# A nanobody against an EthD domain-containing protein

Let's begin with a glutamate. It sat on a helix of our target, an EthD domain-containing protein from Leotiomyceta, and four residues from all three CDR loops of the starting nanobody gathered around it.

The target: MSVYIYVSYPRKEGATFNMDYYLTTHMKIVDTHWRPYGMKSWSVVEFPPNDPSGMHVQAIMLWDSVEAFEKAIAANIPEVMEDLQYYSSEPPVRWYGNVAKTSGEGI

The starting nanobody: QVQLQESGGGLVQPGGSLRLSCAASGSTISKYIMGWYRQAPGKQRELVAAIFLSGKTHYADSVKGRFTISRDNAKNTVYLQMNSLKPEDTAVYYCTAIDFLNLEWYWGQGTQVTVSS

The predicted pose of the binder on its target:
């Protein structure tokens, strides 16, 4: 069953996030290395300033299954796993959900 | 904060068998991808076997059909049954617990497996 994986970077006082690097370099690395494992698509959301949720950036990935994502993580690909230091001072928060239904074009 | 302790390594002849155990404490193993990695001298650490949260398993091609990973949630322990051992299997074997959402790896200290005549 397909899943959405959410990788979320909340706004935090003193935190830094390099959006240009994230969009141009980090996501290219992710796309290169994780697509063969079953990552189907992704979107990056930049939240409006002063968003009530306190969220800053969120990557949303569609995967073939949670096991596909588990396999990609277990492969421990250095280019992906060690790249955080180049774009974010803070670790993200992650969660996932099974796709229960979809309609039209989406992520 | 899961802590992992491997046991069951040793010297064995080619064609022999060993069973590795990985006892976990501080957290329940059902929350992690549990895995066995190995590192031979002068080589990079490589994935040998993993058991996912669903209970499904994955093996490196070099060990398929010879090695079996399993877990016992009641004993909070993961096993690697190694059959038909070859000299190429000689390595330090590491148990790992992987929090795949937080991208955190927890490692044991390793146990030596030596396959030699």
């Amino acid at each position: 069953m397909s899943v959405y994986i959410y990788v979320s970077y909340p706004r935090k006082e003193g935190a830094t996030f390099n959006m240009d690097y994230y969009l141009t370099t980090h996501m290219k690395i992710v796309d290169t290395h994780w697509r063969p494992y079953g990552m189907k698509s992704w979107s990056v959301v930049e939240f409006p300033p002063n968003d009530p949720s306190g969220m800053h950036v969120q990557a949303i990935m569609l995967w073939d299954s949670v096991e596909a994502f588990e396999k990609a993580i277990a492969a421990n690909i250095p280019e992906v796993m060690e790249d955080l230091q180049y774009y974010s001072s803070e670790p993200p928060v992650r969660w996932y959900g099974n796709v229960a239904k979809t309609s039209g074009e989406g992520i | 904060q899961v802590q992992l302790q491997e046991s069951g390594g040793g010297l064995v002849q080619p064609g022999g068998s060993l069973r590795l155990s990985c006892a976990a404490s501080g957290s329940t193993i059902s929350k992690y991808i549990m895995g066995w990695y190995r590192q031979a001298p002068g080589k990079q650490r490589e994935l040998v076997a993993a058991i996912f949260l669903s209970g499904k398993t994955h093996y490196a091609d070099s060990v398929k059909g010879r090695f079996t990973i399993s877990r016992d949630n009641a004993k909070n322990t993961v096993y690697l049954q190694m059959n038909s051992l070859k000299p190429e299997d000689t390595a330090v074997y590491y148990c790992t617990a992987i929090d795949f959402l937080n991208l955190e790896w927890y490692w044991g200290q390793g146990t030596q497996v030596t396959v030699s005549s």

That glutamate was the target's Glu70. CDR1 and CDR2 met its helix, while CDR3 also reached a strand carrying the target's Arg94, Trp95 and Tyr96.

Every structure and outcome here was computed, and none was measured in an assay. Each mutant was compared with the baseline, the best design up to then. Mutations are always in the nanobody, numbered sequentially rather than by an antibody scheme.

## F100P

The F100P mutant was predicted to bind worse. In CDR3, Phe100 had lain against the target's Val66, Phe69, Glu70, Ile73 and Tyr96. Proline, which had no reliable placement, probably could not cover that largely hydrophobic patch.

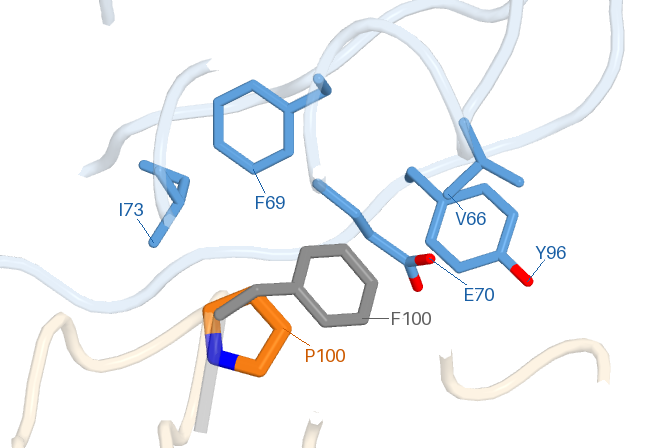
F100P, with the old side chain gray, the new one orange, and the target's Val66, Phe69, Glu70, Ile73 and Tyr96 blue. Throughout, dashed lines are the polar contacts of just the one model drawn; the text goes by what most predictions agree on, which may be fewer bonds.

## F52W

Against the baseline, F52W came out far weaker in prediction. Phe52, in CDR2, had rested on the target's Glu70 and Lys71. The mutant's pose was uncertain, but tryptophan may have been too bulky.

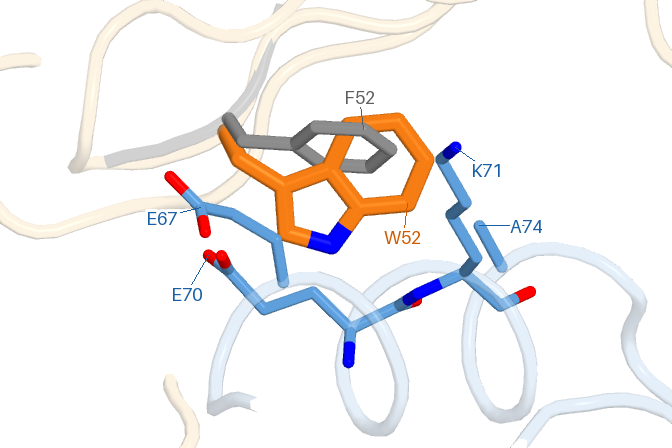
F52W, overlaid on the baseline pose, near the target's Glu67, Glu70, Lys71 and Ala74.

## I33N

I33N raised a flag for a large predicted affinity loss. CDR1's Ile33 had touched the target's Glu70. Asparagine gave no dependable pose; perhaps the glutamate's carbon stem needed nonpolar cover.

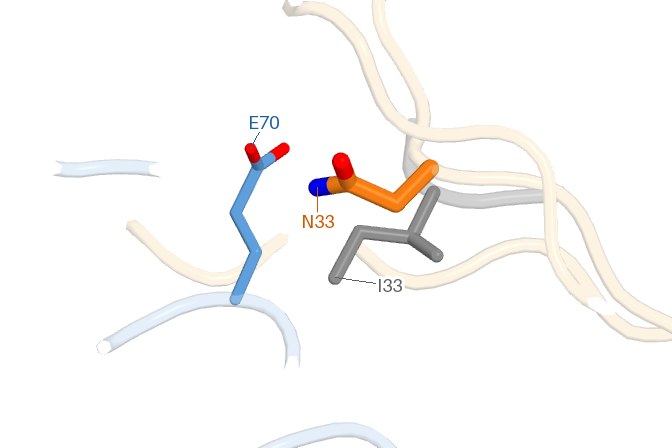
I33N, overlaid on the baseline pose, beside the target's Glu70.

## L103I

With L103I, modelled binding was about the same. Both isomers at this CDR3 position met the target's Ile73, Met81 and Arg94, although the nanobody's Trp105 lost touch with Ile73 and Met81. We kept leucine.

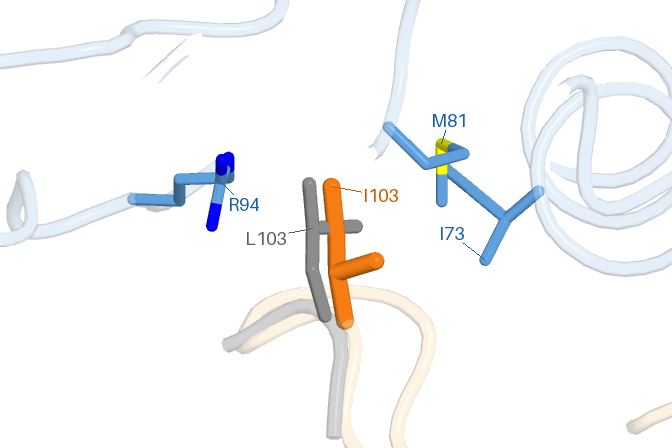
L103I with the target's Ile73, Met81 and Arg94.

## I33Y/F52H/S54F

Next to the baseline, I33Y/F52H/S54F was computed to be far weaker, and could not be placed with confidence. It changed two residues covering the target's Glu70 and removed the Ser54 hydroxyl that had hydrogen-bonded to the target's Glu67. This mutant alone could not apportion the blame.

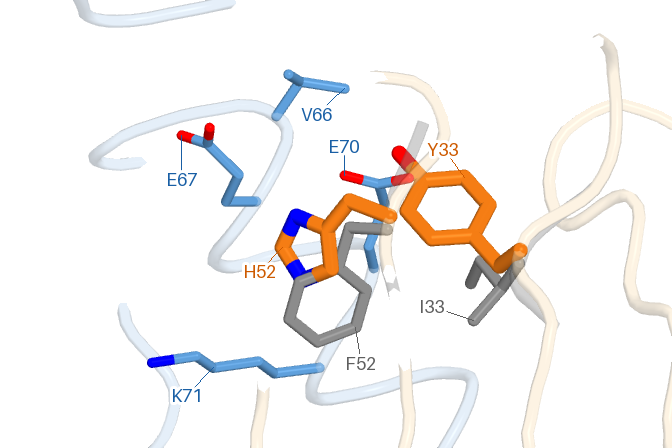
I33Y and F52H, overlaid on the baseline pose, with the target's Val66, Glu67, Glu70 and Lys71.

## F100W

F100W signalled a predicted drop in affinity, and its pose was unresolved. Tryptophan was still aromatic, so the patch between the target's Phe69 and Tyr96 seemed to be selective about shape too.

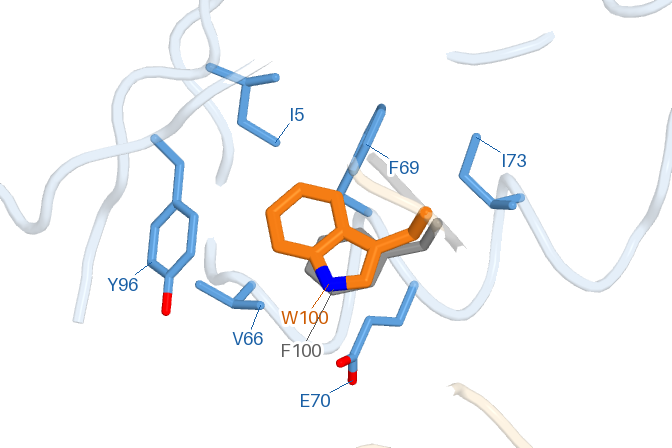
F100W among the target's Ile5, Val66, Phe69, Glu70, Ile73 and Tyr96.

## L101M

The L101M mutant was expected to bind less well. CDR3's Leu101 had lain along the target's Arg94, Trp95 and Tyr96, its backbone hydrogen-bonded to Arg94. Methionine yielded no trustworthy pose; its flexible chain may have suited that strand less.

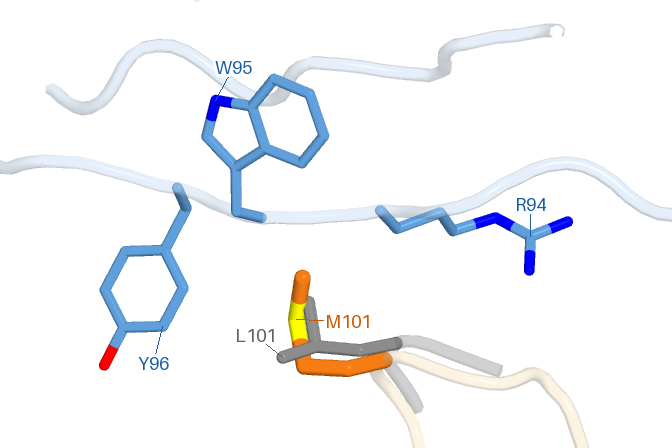
L101M by the target's Arg94, Trp95 and Tyr96.

## F100S

F100S fell far below the baseline in predicted binding. No clear pose emerged, but a small polar serine would presumably have left bare the hydrophobic target surface that Phe100 had covered.

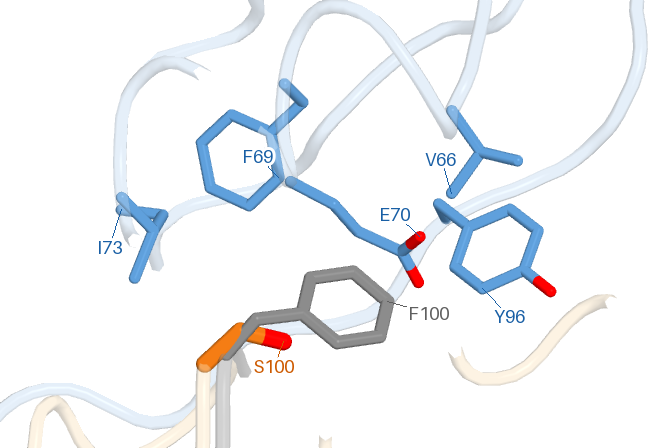
F100S facing the target's Val66, Phe69, Glu70, Ile73 and Tyr96.

## F52K

For F52K, the prediction flagged a steep affinity loss, with the pose in doubt. Lysine might have paired with the target's Glu70, but it plausibly disliked burial beside the target's Lys71, where phenylalanine had brought no charge.

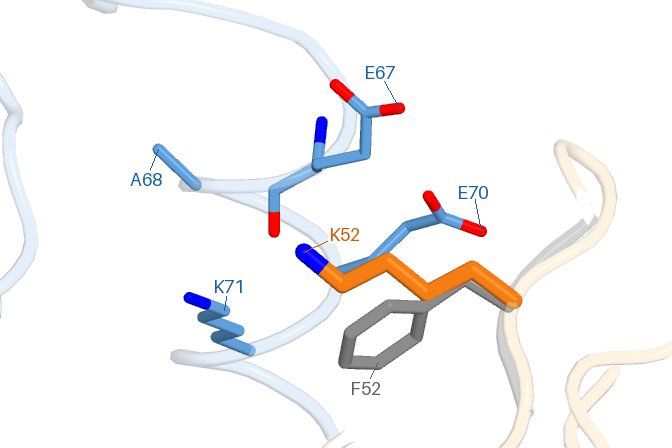
F52K, overlaid on the baseline pose, near the target's Glu67, Ala68, Glu70 and Lys71.

## F52E/S54R/L101Q

The F52E/S54R/L101Q mutant was modelled as binding far worse, without a settled pose. Two charges arrived where CDR2 had met the target's helix, and a polar amide replaced the leucine on its strand. We could not separate their effects.

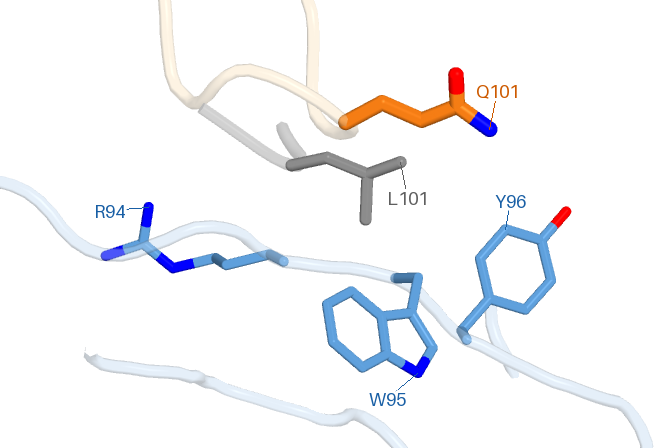
L101Q, overlaid on the baseline pose, with the target's Arg94, Trp95 and Tyr96.

## I33Y

I33Y alone was roughly equivalent to the baseline in prediction. Tyrosine touched the target's Ala74 instead of Glu70, and the nanobody's framework Tyr37 lost its hydrogen bond to the Ala74 backbone. So position 33 apparently needed hydrophobic bulk more than that particular glutamate contact, and I33Y by itself did not explain the earlier triple's decline. Isoleucine stayed.

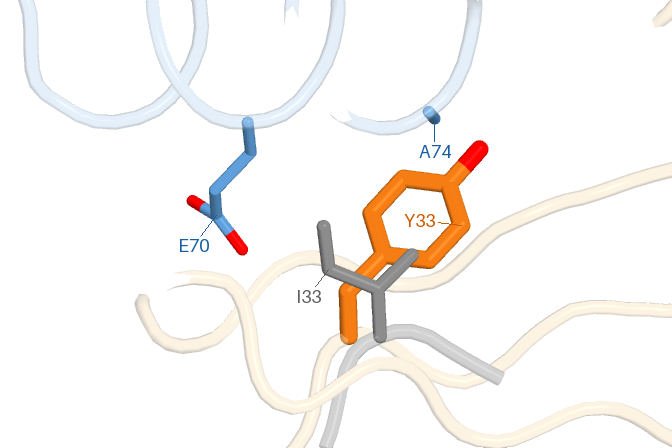
I33Y with the target's Glu70 and Ala74.

## F100V

F100V carried a warning of sharply lower predicted affinity and had no credible pose. Valine was hydrophobic, but probably too short to span the target's Val66 and Tyr96 as the ring had. Why proline had cost less remained unexplained.

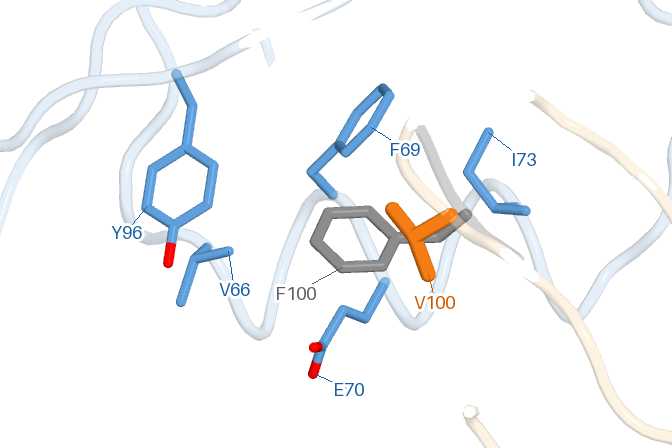
F100V amid the target's Val66, Phe69, Glu70, Ile73 and Tyr96.

## F52L

The F52L mutant was predicted to bind better. Leucine kept the target's Glu70 and Lys71 and added Glu67, while the nanobody's Leu101 slipped off the target's Trp95. Recalling tryptophan and lysine, we could infer that a compact, uncharged side chain nestled best among these charged residues' carbon stems. F52L entered the baseline.

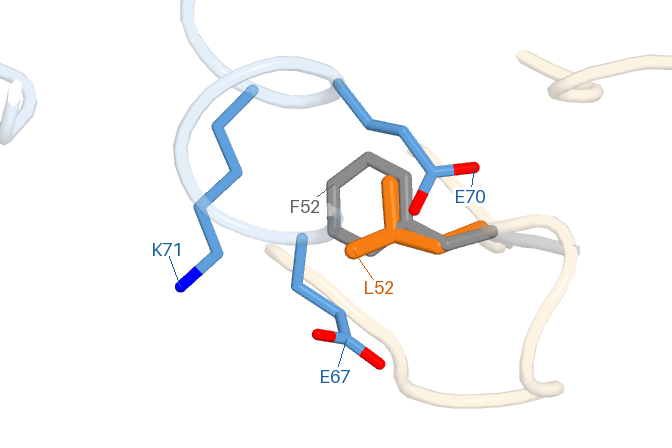
F52L against the target's Glu67, Glu70 and Lys71.

## I98L

Compared with that new baseline, I98L was stronger in prediction. CDR3's Ile98 had touched only the target's Ala74; leucine reached Ile73 as well. Branching one carbon farther out probably extended the hydrophobic contact. We carried it forward.

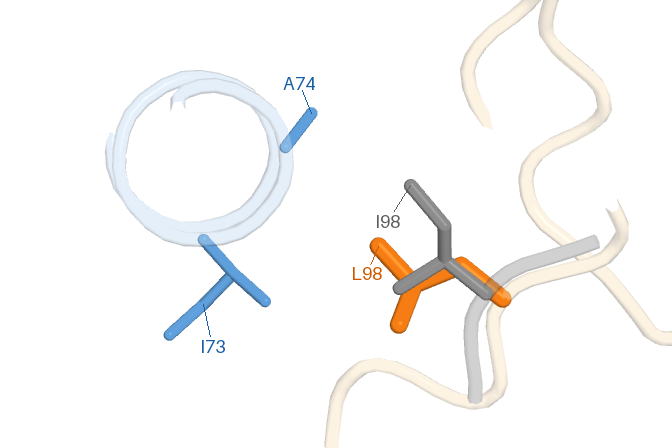
I98L beside the target's Ile73 and Ala74.

## L103E

L103E was flagged for a computed affinity loss. Glutamate formed a salt bridge with the target's Arg94 and kept Met81, but gave up Ile73, and the nanobody's framework Leu47 left the target's Ala74. The charge pair apparently did not repay the lost hydrophobic packing, so leucine remained.

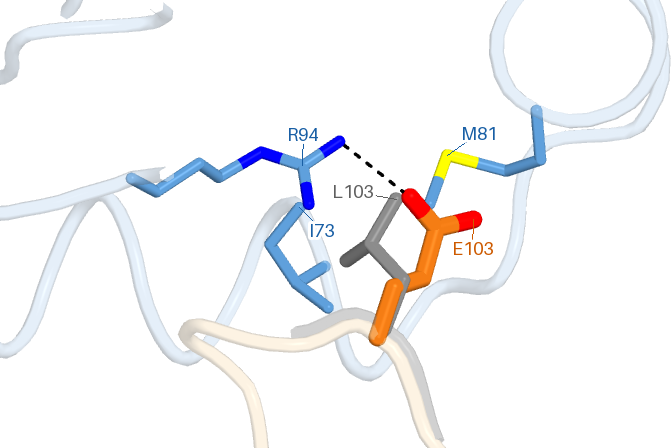
L103E with the target's Ile73, Met81 and Arg94.

## L53T

With L53T, the interface was expected to bind worse. CDR2's Leu53 had leaned on the target's Glu70; threonine did too, adding backbone and side-chain hydrogen bonds. Elsewhere, the nanobody's Lys56 gained the target's Glu67, but Leu47 lost Ala74 and Trp105 lost Ile73. Again, polar gains seemed not to offset nonpolar losses, and we kept leucine.

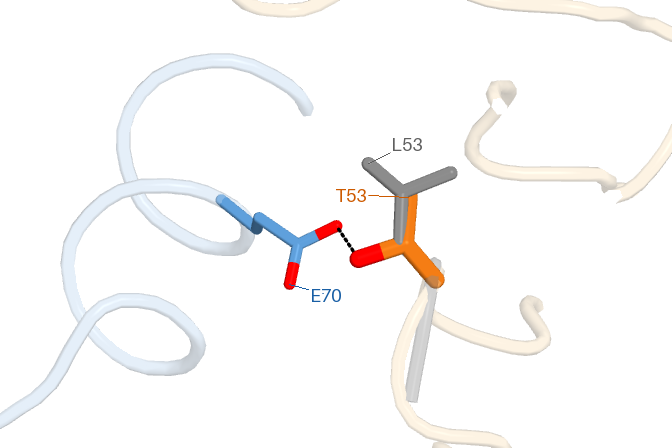
L53T next to the target's Glu70.

## W105F

Relative to the baseline, W105F was modelled as stronger. The smaller CDR3 ring retained the target's Ile73 and Asn76 and traded Ala74 for Met81, while the nanobody's Ser54 stopped packing against the target's Glu67. A better fit against methionine was a plausible reason. W105F joined the baseline.

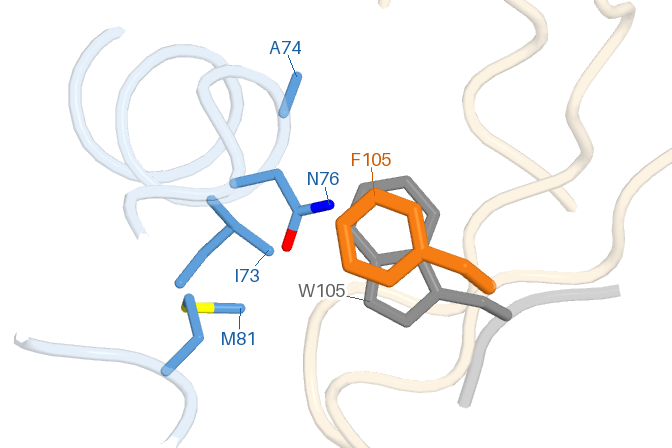
W105F among the target's Ile73, Ala74, Asn76 and Met81.

## H58D/N102K/L103M

H58D/N102K/L103M signalled a predicted affinity gain and became the baseline. Met103 kept leucine's contacts with the target's Ile73, Met81 and Arg94 and reached its Trp34 too. In CDR2, Asp58 met the target's Lys71 as histidine had, perhaps with added charge attraction. CDR3's Lys102, like asparagine before it, only grazed the target's Arg94. No single mutation could claim the credit.

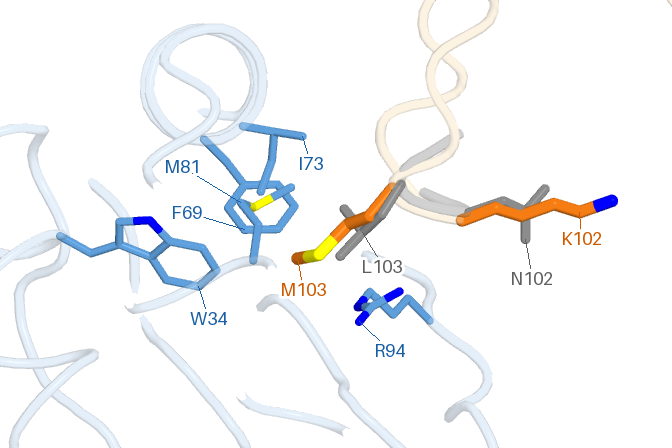
L103M and N102K with the target's Trp34, Phe69, Ile73, Met81 and Arg94.

## The final design

The best design combined F52L/H58D/I98L/N102K/L103M/W105F. It had a confidently modelled interface and was predicted to bind far better than the start.

Its sequence: QVQLQESGGGLVQPGGSLRLSCAASGSTISKYIMGWYRQAPGKQRELVAAILLSGKTDYADSVKGRFTISRDNAKNTVYLQMNSLKPEDTAVYYCTALDFLKMEFYWGQGTQVTVSS

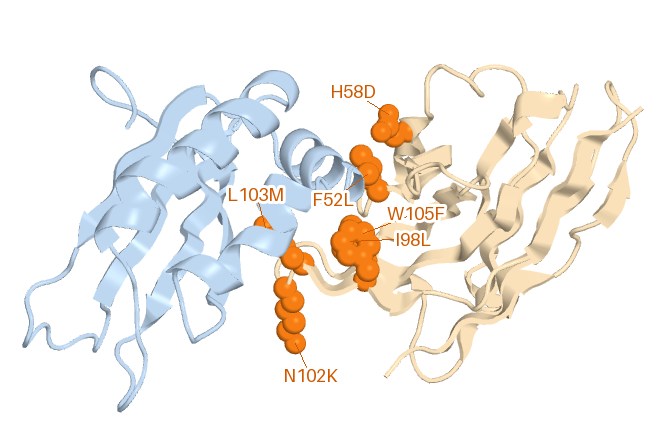
The final complex, target pale blue and nanobody pale orange, with mutated side chains as orange spheres.

## What this target wants

The predictions favored hydrophobic cover, even around charged target residues. In CDR3, that meant phenylalanine at 100 on the patch around the target's Phe69 and Tyr96, leucine at 101 along its strand, leucine at 98 by its Ile73 and Ala74, and phenylalanine at 105 by its Met81. Position 103 suited a nonpolar chain: leucine, isoleucine or, within a triple mutant, methionine.

At the target's Glu70 helix, they favored leucine at the nanobody's 52 and 53, and isoleucine or tyrosine at 33. They disfavored every tested replacement of Phe100, methionine at 101, tryptophan or lysine at 52, and asparagine at 33. They also argued against trading hydrophobic contact for a salt bridge or hydrogen bond, however inviting the target's Arg94 and Glu70 looked.